The binder covers a patch of a probable chorismate pyruvate-lyase from Pseudomonadota where loop and helix meet near the N-terminus, exposing nonpolar side chains bordered by charged ones.

Target sequence: MTDFPSYPRGLWRSALPPAVVYDRHWARWAVGADSLTARLRAASSRFRVQLLGQRRAMPLRDEWRCLGMSGPAETLVREVLLICDEIPVVYAHTIVHPRSVALDWPFLKALGAQPLGHSLFADPRVQRGDFEFALLDARHPLVRRAHDALGDAPVAGTARLPARRSVFRRGASAMLVTEVFLPALAGFHPPR

The starting design is a three-helix minibinder of 63 residues: SKEKVKKLFDKAYQKAVDAKDRGAGKKEMKKVKKEFEKYAKAAVKAFGGDDEVLKAIMANFKN

The two are predicted to dock like this:
């Protein structure tokens, strides 16, 4: 019946994983309260977003409860690369309940390659939930999608990728934003 | 010295996670949280983190 690869459930924790703590750059990137977009722009000479796609798709097994869904159903999925000085440093994967788009997140229809954070932090009715963190290995679909976007593949023994996620809420509506920190981010220093 | 701090923090982290996952009582949770905080402070200092990193590490154990 199903041939989908499996990956561990319960990866996401409120505490930083130990390995992120041991890498000063990753820990500081992961915990910043300010918009990640604003911090990346401040840490680079040129910042841009590359839109990979915006489509309807099933959420990942570890995502749909974050939106308050009782079971899996199609969501609007947005994927981007965040690019500093022409180097991809973050892969971002966003899901939104489809009923929420027209009423609560109308900017998504026309957003294109514009940064999501600008629209989210400009709206005073939007509240960001606490971050959850994970170290994602090659079994996780987000690692595969990140490498697909980079045009490469994970190598056996490749270090796990740190990731964070947060739910943005506007009234009863929710959007889950997940950011996977790519290895090249290590070359950029978080602003103070 | 960094390797020793790393090993102590890894142990304290795993102990606190295991206790929380088992649903340990209030007395045990207070003890493991205090030990975890001790080694989290040491790890953050040893690896060049700051108070924001420490706050994020400790957020898992808010009352």
């Amino acid at each position: 019946m199903t041939d989908f690869p499996s990956y561990p459930r319960g990866l996401w924790r409120s505490a930083l994983p130990p390995a992120v703590v041991y890498d000063r750059h990753w820990a500081r990137w992961a915990v910043g309260a300010d918009s990640l977009t604003a911090r990346l722009r401040a840490a680079s000479s040129r910042f841009r977003v590359q839109l990979l796609g915006q489509r309807r798709a099933m959420p990942l097994r570890d995502e749909w409860r974050c939106l308050g869904m009782s079971g899996p159903a199609e969501t609007l999925v947005r994927e981007v690369l965040l690019i500093c000085d022409e180097i991809p440093v973050v892969y971002a994967h966003t899901i939104v309940h489809p009923r929420s788009v027209a009423l609560d997140w109308p900017f998504l229809k026309a957003l294109g390659a514009q940064p999501l954070g600008h629209s989210l932090f400009a709206d005073p009715r939007v509240q960001r939930g606490d971050f959850e963190f994970a170290l994602l290995d090659a079994r996780h679909p987000l690692v595969r999608r990140a490498h697909d976007a980079l045009g490469d593949a994970p190598v056996a023994g490749t270090a796990r990728l740190p990731a964070r996620r947060s739910v943005f809420r506007r009234g009863a509506s929710a959007m889950l934003v997940t950011e996977v920190f790519l290895p090249a981010l290590a070359g950029f220093h978080p602003p103070r | 010295s960094k390797e020793k701090v790393k090993k102590l923090f890894d142990k304290a982290y795993q102990k606190a996670v295991d206790a929380k996952d088992r649903g340990a009582g209030k007395k045990e949770m207070k003890k493991v949280k205090k030990e975890f905080e001790k080694y989290a402070k040491a790890a953050v200092k040893a690896f060049g983190g700051d108070d924001e990193v420490l706050k994020a590490i400790m957020a898992n154990f808010k009352n």

On the binder's first helix, Lys6 and Asp10 hydrogen-bond to target Tyr22, Phe9 rests against target Pro18, Val21 and Tyr22, and Tyr13 leans on the same proline. The third helix lies across target Ala15, Leu16, Val21, Ala27 and Val31.

Each variant makes substitutions in the best binder so far, the incumbent, and is compared with it. All structures and binding effects here are computed, and only experiments could confirm them.

The first variant, Y13M with V53M, is predicted to bind far worse. In the incumbent, binder Tyr13 covers target Pro18 and Val53, on the third helix, meets target Ala27. The variant cannot be placed reliably, so its contacts are unknown. Aromatic rings stack well on proline, a pairing that may be missed.

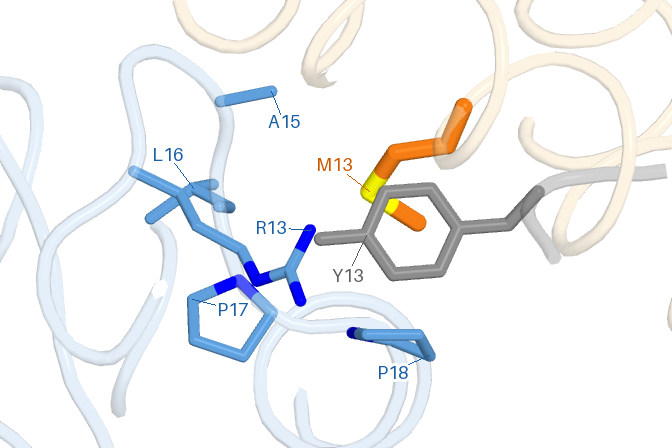
Y13M is shown near target Leu16, Pro17 and Pro18, with the old side chain gray, the new one orange and target residues blue. Each close-up shows one of several predicted models, with close polar atoms joined by dashes; the text counts only contacts that most of the models share.

F9D with F47L is strongly disfavored by the calculation. Binder Phe9 and the second helix's Phe47 both touch target Tyr22, and without them no dependable binding mode emerges. Removing two rings while putting a charge against a nonpolar patch is probably costly.

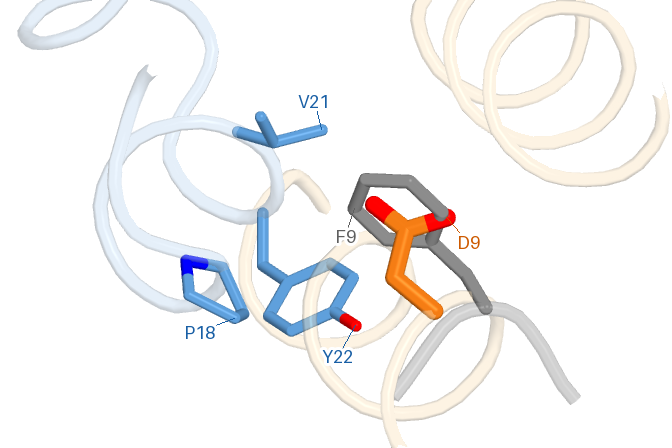
F9D is overlaid on the incumbent's pose beside target Pro18, Val21 and Tyr22.

Combining K6L and E52V is predicted to impair binding severely. Binder Lys6 lies along target Tyr22, whereas Glu52, on the third helix, only grazes target Val31 and Gly32. The variant's position is uncertain. Lys6 has more contact to lose, but its hydrogen bond uses backbone that leucine retains, so the cause is unclear.

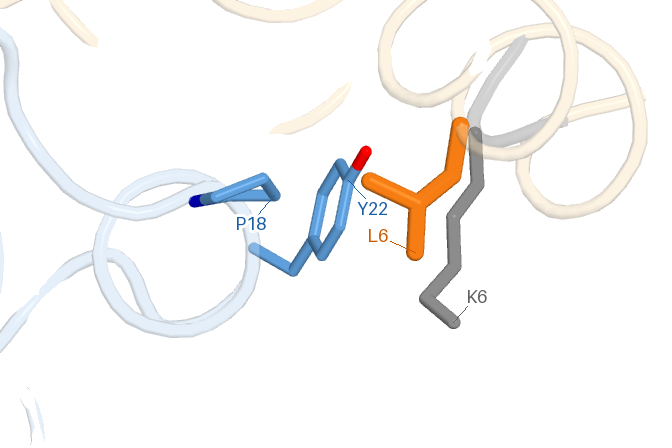
K6L is superimposed on the incumbent's pose near target Pro18 and Tyr22.

With F47Y and A56K, the design is predicted to bind worse. Binder Phe47 adjoins target Tyr22, and the small Ala56 fits against target Leu16 and Val31. No trustworthy complex results, though a long, charged lysine seems ill suited to that nonpolar spot.

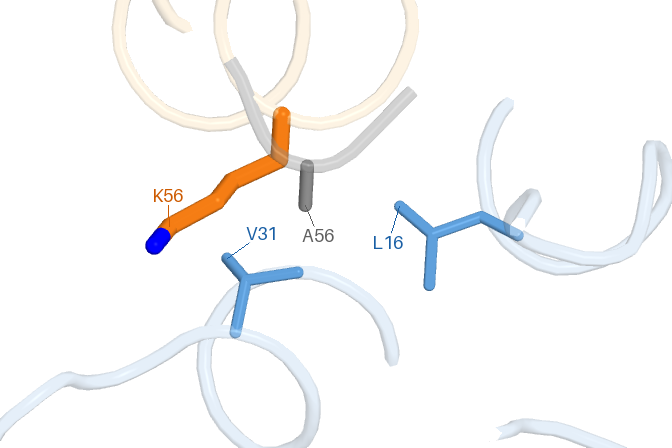
A56K appears with target Leu16 and Val31.

D50L plus N60E is predicted to diminish binding sharply. Asp50, in the loop before the binder's third helix, forms a salt bridge with target Arg28, while Asn60 on that helix touches target Ala15. The variant's placement is unresolved, but leucine cannot supply the charge pair, which may contribute.

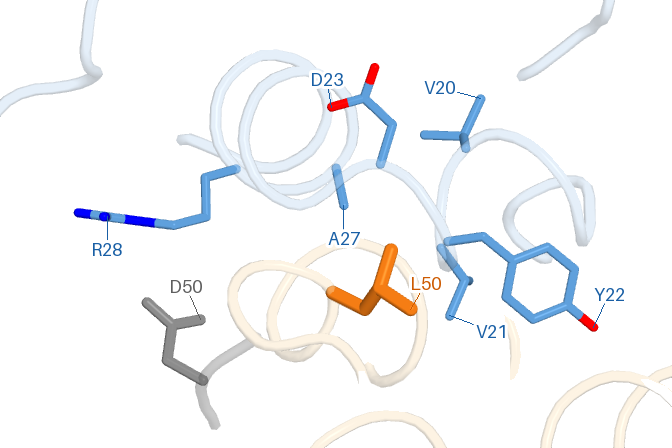
D50L is laid onto the incumbent's pose near target Asp23, Ala27 and Arg28.

The calculation heavily disfavors D10I with I57L. Isoleucine cannot reproduce the side-chain hydrogen bond from binder Asp10 to target Tyr22, and leucine branches differently from binder Ile57, which fits against target Leu16 and Val21. Either could matter, and there is no reliable structure to consult.

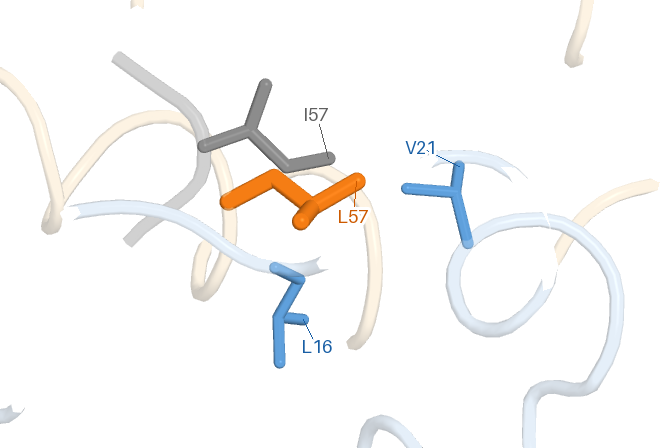
I57L is shown beside target Leu16 and Val21.

D21M with N60D leaves predicted binding about the same. The first-helix substitution gives up a faint contact with target Arg13, while binder Asp60 gains a salt bridge to that arginine and still touches target Ala15, now joined by binder Ala59. An added salt bridge is no guarantee of progress, and the starting design remains the incumbent.

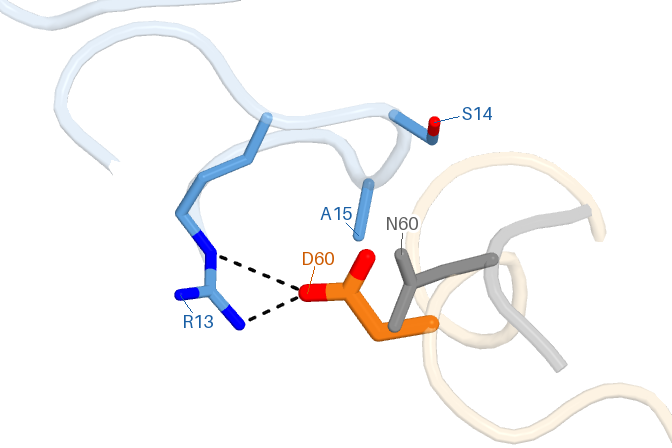
N60D is drawn with target Arg13, Ser14 and Ala15.

The loop substitutions G48D and G49N are predicted to improve binding, and both are carried forward. The binder's two glycines offer almost no contact. Now Asp48 makes a backbone hydrogen bond to target Arg24, and Asn49 lies against that arginine while hydrogen-bonding to the backbone of target Val21. The loop seems to gain a foothold, though the credit cannot be divided.

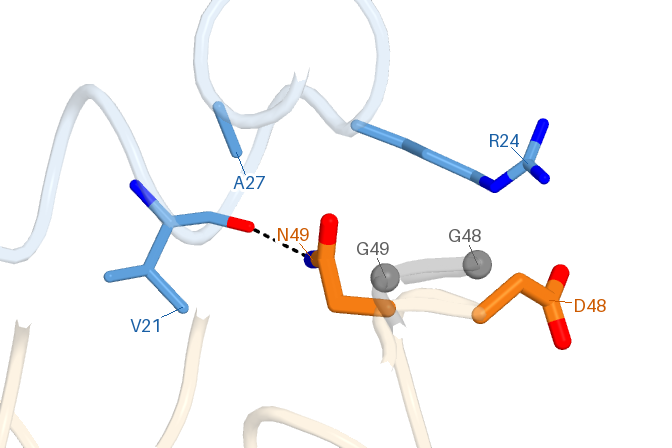
G48D and G49N appear alongside target Val21, Arg24 and Ala27.

K30E with A59S is favored by the calculation and becomes the incumbent. Position 30, on the binder's second helix, makes no lasting contact with either side chain. On the third helix, Ala59 simply touches target Ser14, whereas Ser59 hydrogen-bonds to its backbone. That bond is a plausible source of the gain, although the charge reversal could also help.

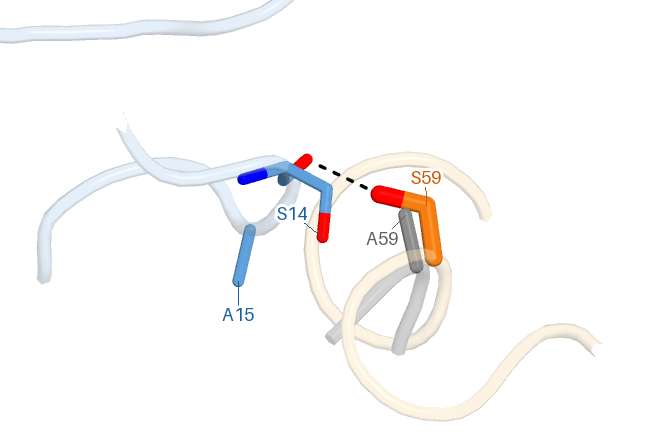
A59S is shown next to target Ser14 and Ala15.

A variant carrying D21E and N49L is predicted to bind much worse. In this incumbent, binder Asp21 has a salt bridge with target Arg13, and Asn49 bonds to the backbone of target Val21. The variant finds no convincing placement. Glutamate keeps the charge but alters the reach, and leucine has no side-chain donor, so both links may suffer.

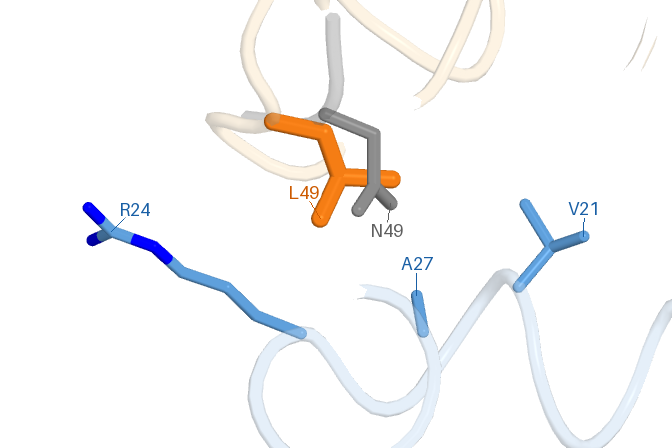
N49L is pictured among target Val21, Arg24 and Ala27.

Together, E52R and S59Y are predicted to impair binding greatly. Binder Glu52 only brushes target Val31, but Arg52 brings positive charge close to target Arg28 and Arg39. Binder Tyr59 still touches target Ser14, yet trades the backbone hydrogen bond for one to target Asp130, which loses its salt bridge with binder Lys62. Repulsion and lost bonds apparently outweigh a new salt bridge between binder Asp48 and target Arg24.

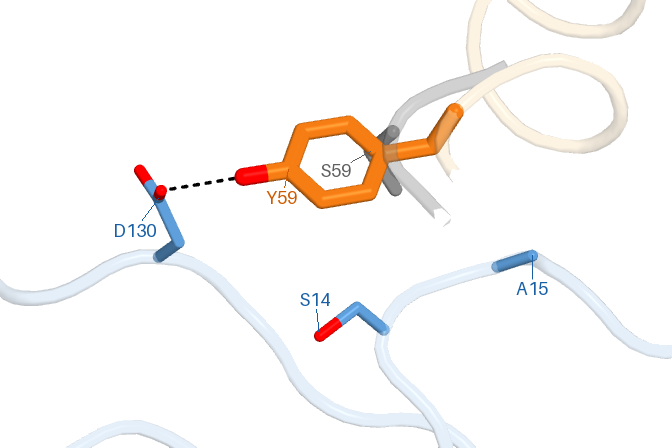
S59Y is displayed with target Ser14, Ala15 and Asp130.

The charge-preserving pair D10E and K62R is strongly disfavored by the calculation. Binder Glu10 keeps the hydrogen bond and close contact with target Tyr22, but Arg62, in the binder's tail, drops the lysine's salt bridge to target Asp130. That loss may contribute, though the contacts hardly explain so large an effect.

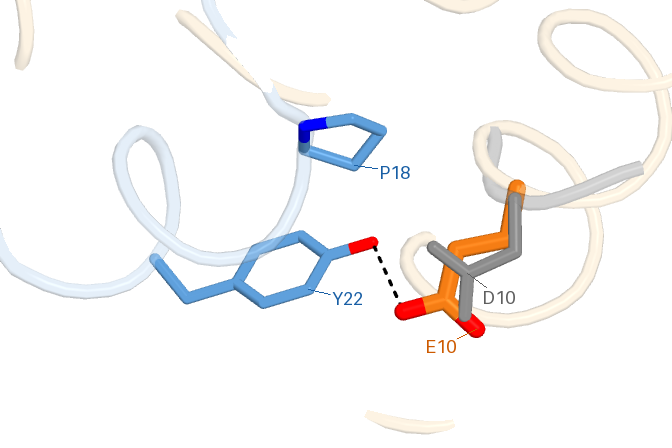
D10E is seen beside target Pro18 and Tyr22.

N49Q with N60I is predicted to boost binding greatly, and both pass into the incumbent. Binder Gln49 retains the asparagine's bond to the backbone of target Val21 and its contact with target Arg24, and Ile60 meets target Ala15 just as Asn60 does. Unchanged partners leave the gain unexplained. Isoleucine may suit alanine's methyl group better, or glutamine may reach the backbone more comfortably.

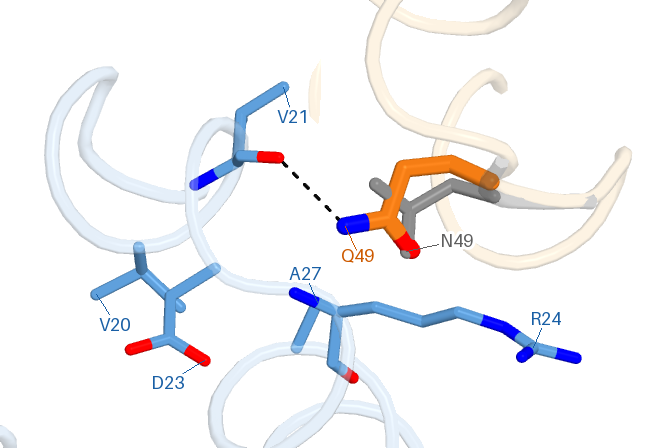
N49Q is shown with target Val20, Val21, Asp23, Arg24 and Ala27.

K31A and A42Q make no appreciable difference to predicted binding and are not kept. Both sit on the binder's second helix and have no persistent contact with the target before or after, consistent with the neutral result.

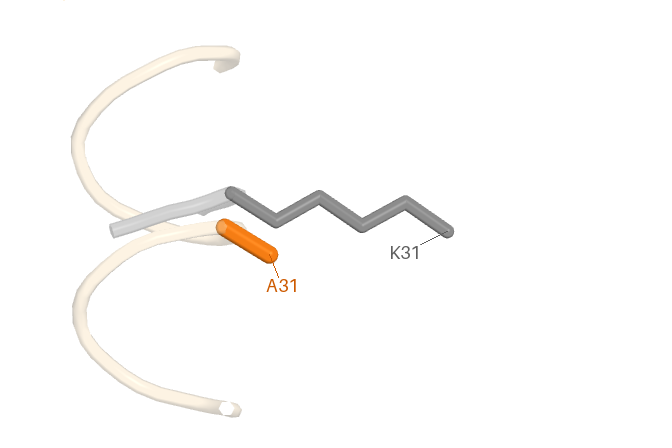
K31A appears with no target residue close enough to draw.

Introducing V17L and D48W is predicted to diminish binding steeply. Val17, on the binder's first helix, only skims target Arg13, but Asp48 holds target Arg24 through close contact, a backbone hydrogen bond and a salt bridge. The variant's arrangement is uncertain. Bulky, neutral tryptophan cannot pair with the charge and may crowd the loop.

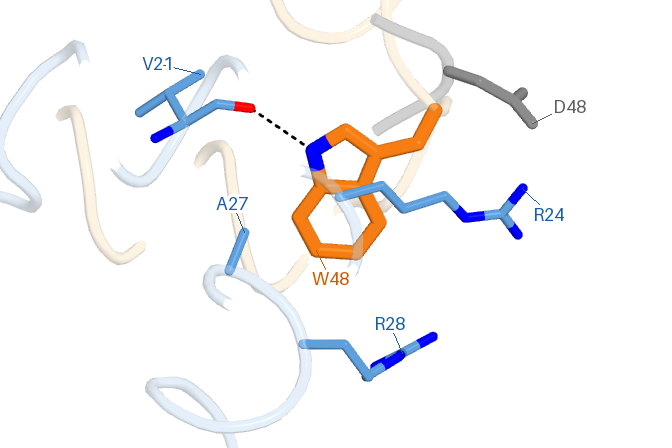
D48W is drawn near target Val21, Arg24, Ala27 and Arg28.

F9V with D48E is predicted to bind worse. Binder Val9 still touches target Pro18 and Tyr22 but, unlike phenylalanine, misses Val21. Binder Glu48 leaves target Arg24 for a glancing contact with Arg28. Elsewhere in the binder, Gln49 loses its hydrogen bond and its arginine contact, and Ile57 parts from target Val21. Binder Phe47 and Gln49 settle against that valine and Phe36 against target Pro18, seemingly without making up the loss.

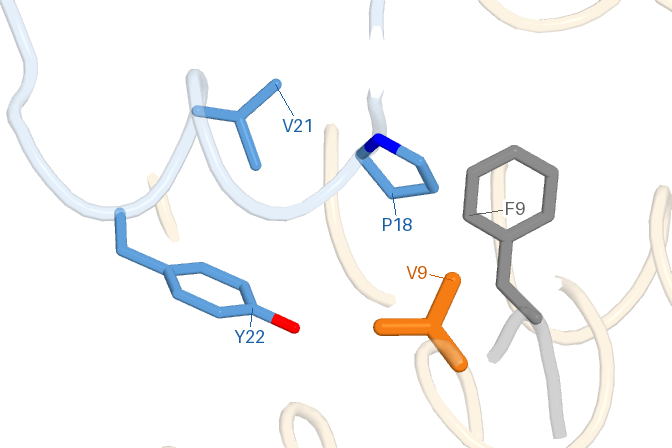
F9V is shown against target Pro18, Val21 and Tyr22.

The best design overall carries K30E, G48D, G49Q, A59S and N60I relative to the start. It is predicted to bind far better, with a confidently modelled interface.

Final sequence: SKEKVKKLFDKAYQKAVDAKDRGAGKKEMEKVKKEFEKYAKAAVKAFDQDDEVLKAIMSIFKN

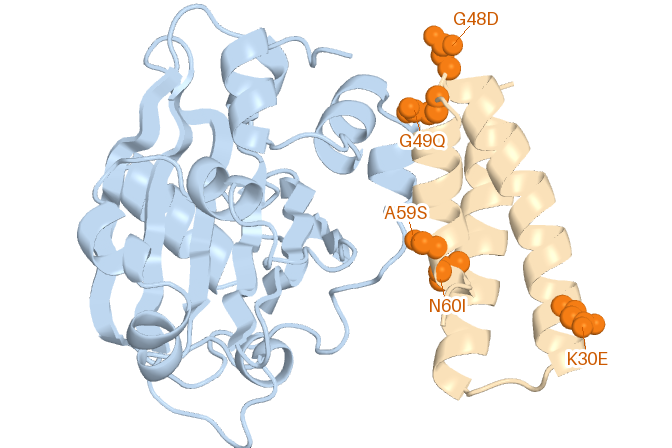
The whole final complex shows the target in pale blue, the binder in pale orange and side chains that differ from the start as orange spheres.

For this target, the predictions favor a nonpolar center edged with well-fitted polar contacts. Aromatic rings at binder positions 9, 13 and 47 cover target Pro18, Val21 and Tyr22, supported by the binder's Lys6, Asp10, Ile57 and a small Ala56. In the binder's loop, they favor aspartate at 48 for target Arg24 and an amide at 49 for the backbone of target Val21, while Asp50 stays acidic, pairing in the final model with target Arg192. On the third helix, they favor a small hydroxyl side chain at 59 for the backbone of target Ser14 and isoleucine at 60 against target Ala15.

Because substitutions come in pairs, each preference is an inference. With that caution, the predictions argue against shrinking the central rings, putting charge on the nonpolar patch, enlarging binder positions 48 or 59, removing the donor at 49, or aiming a positive side chain from 52 toward the target's arginines.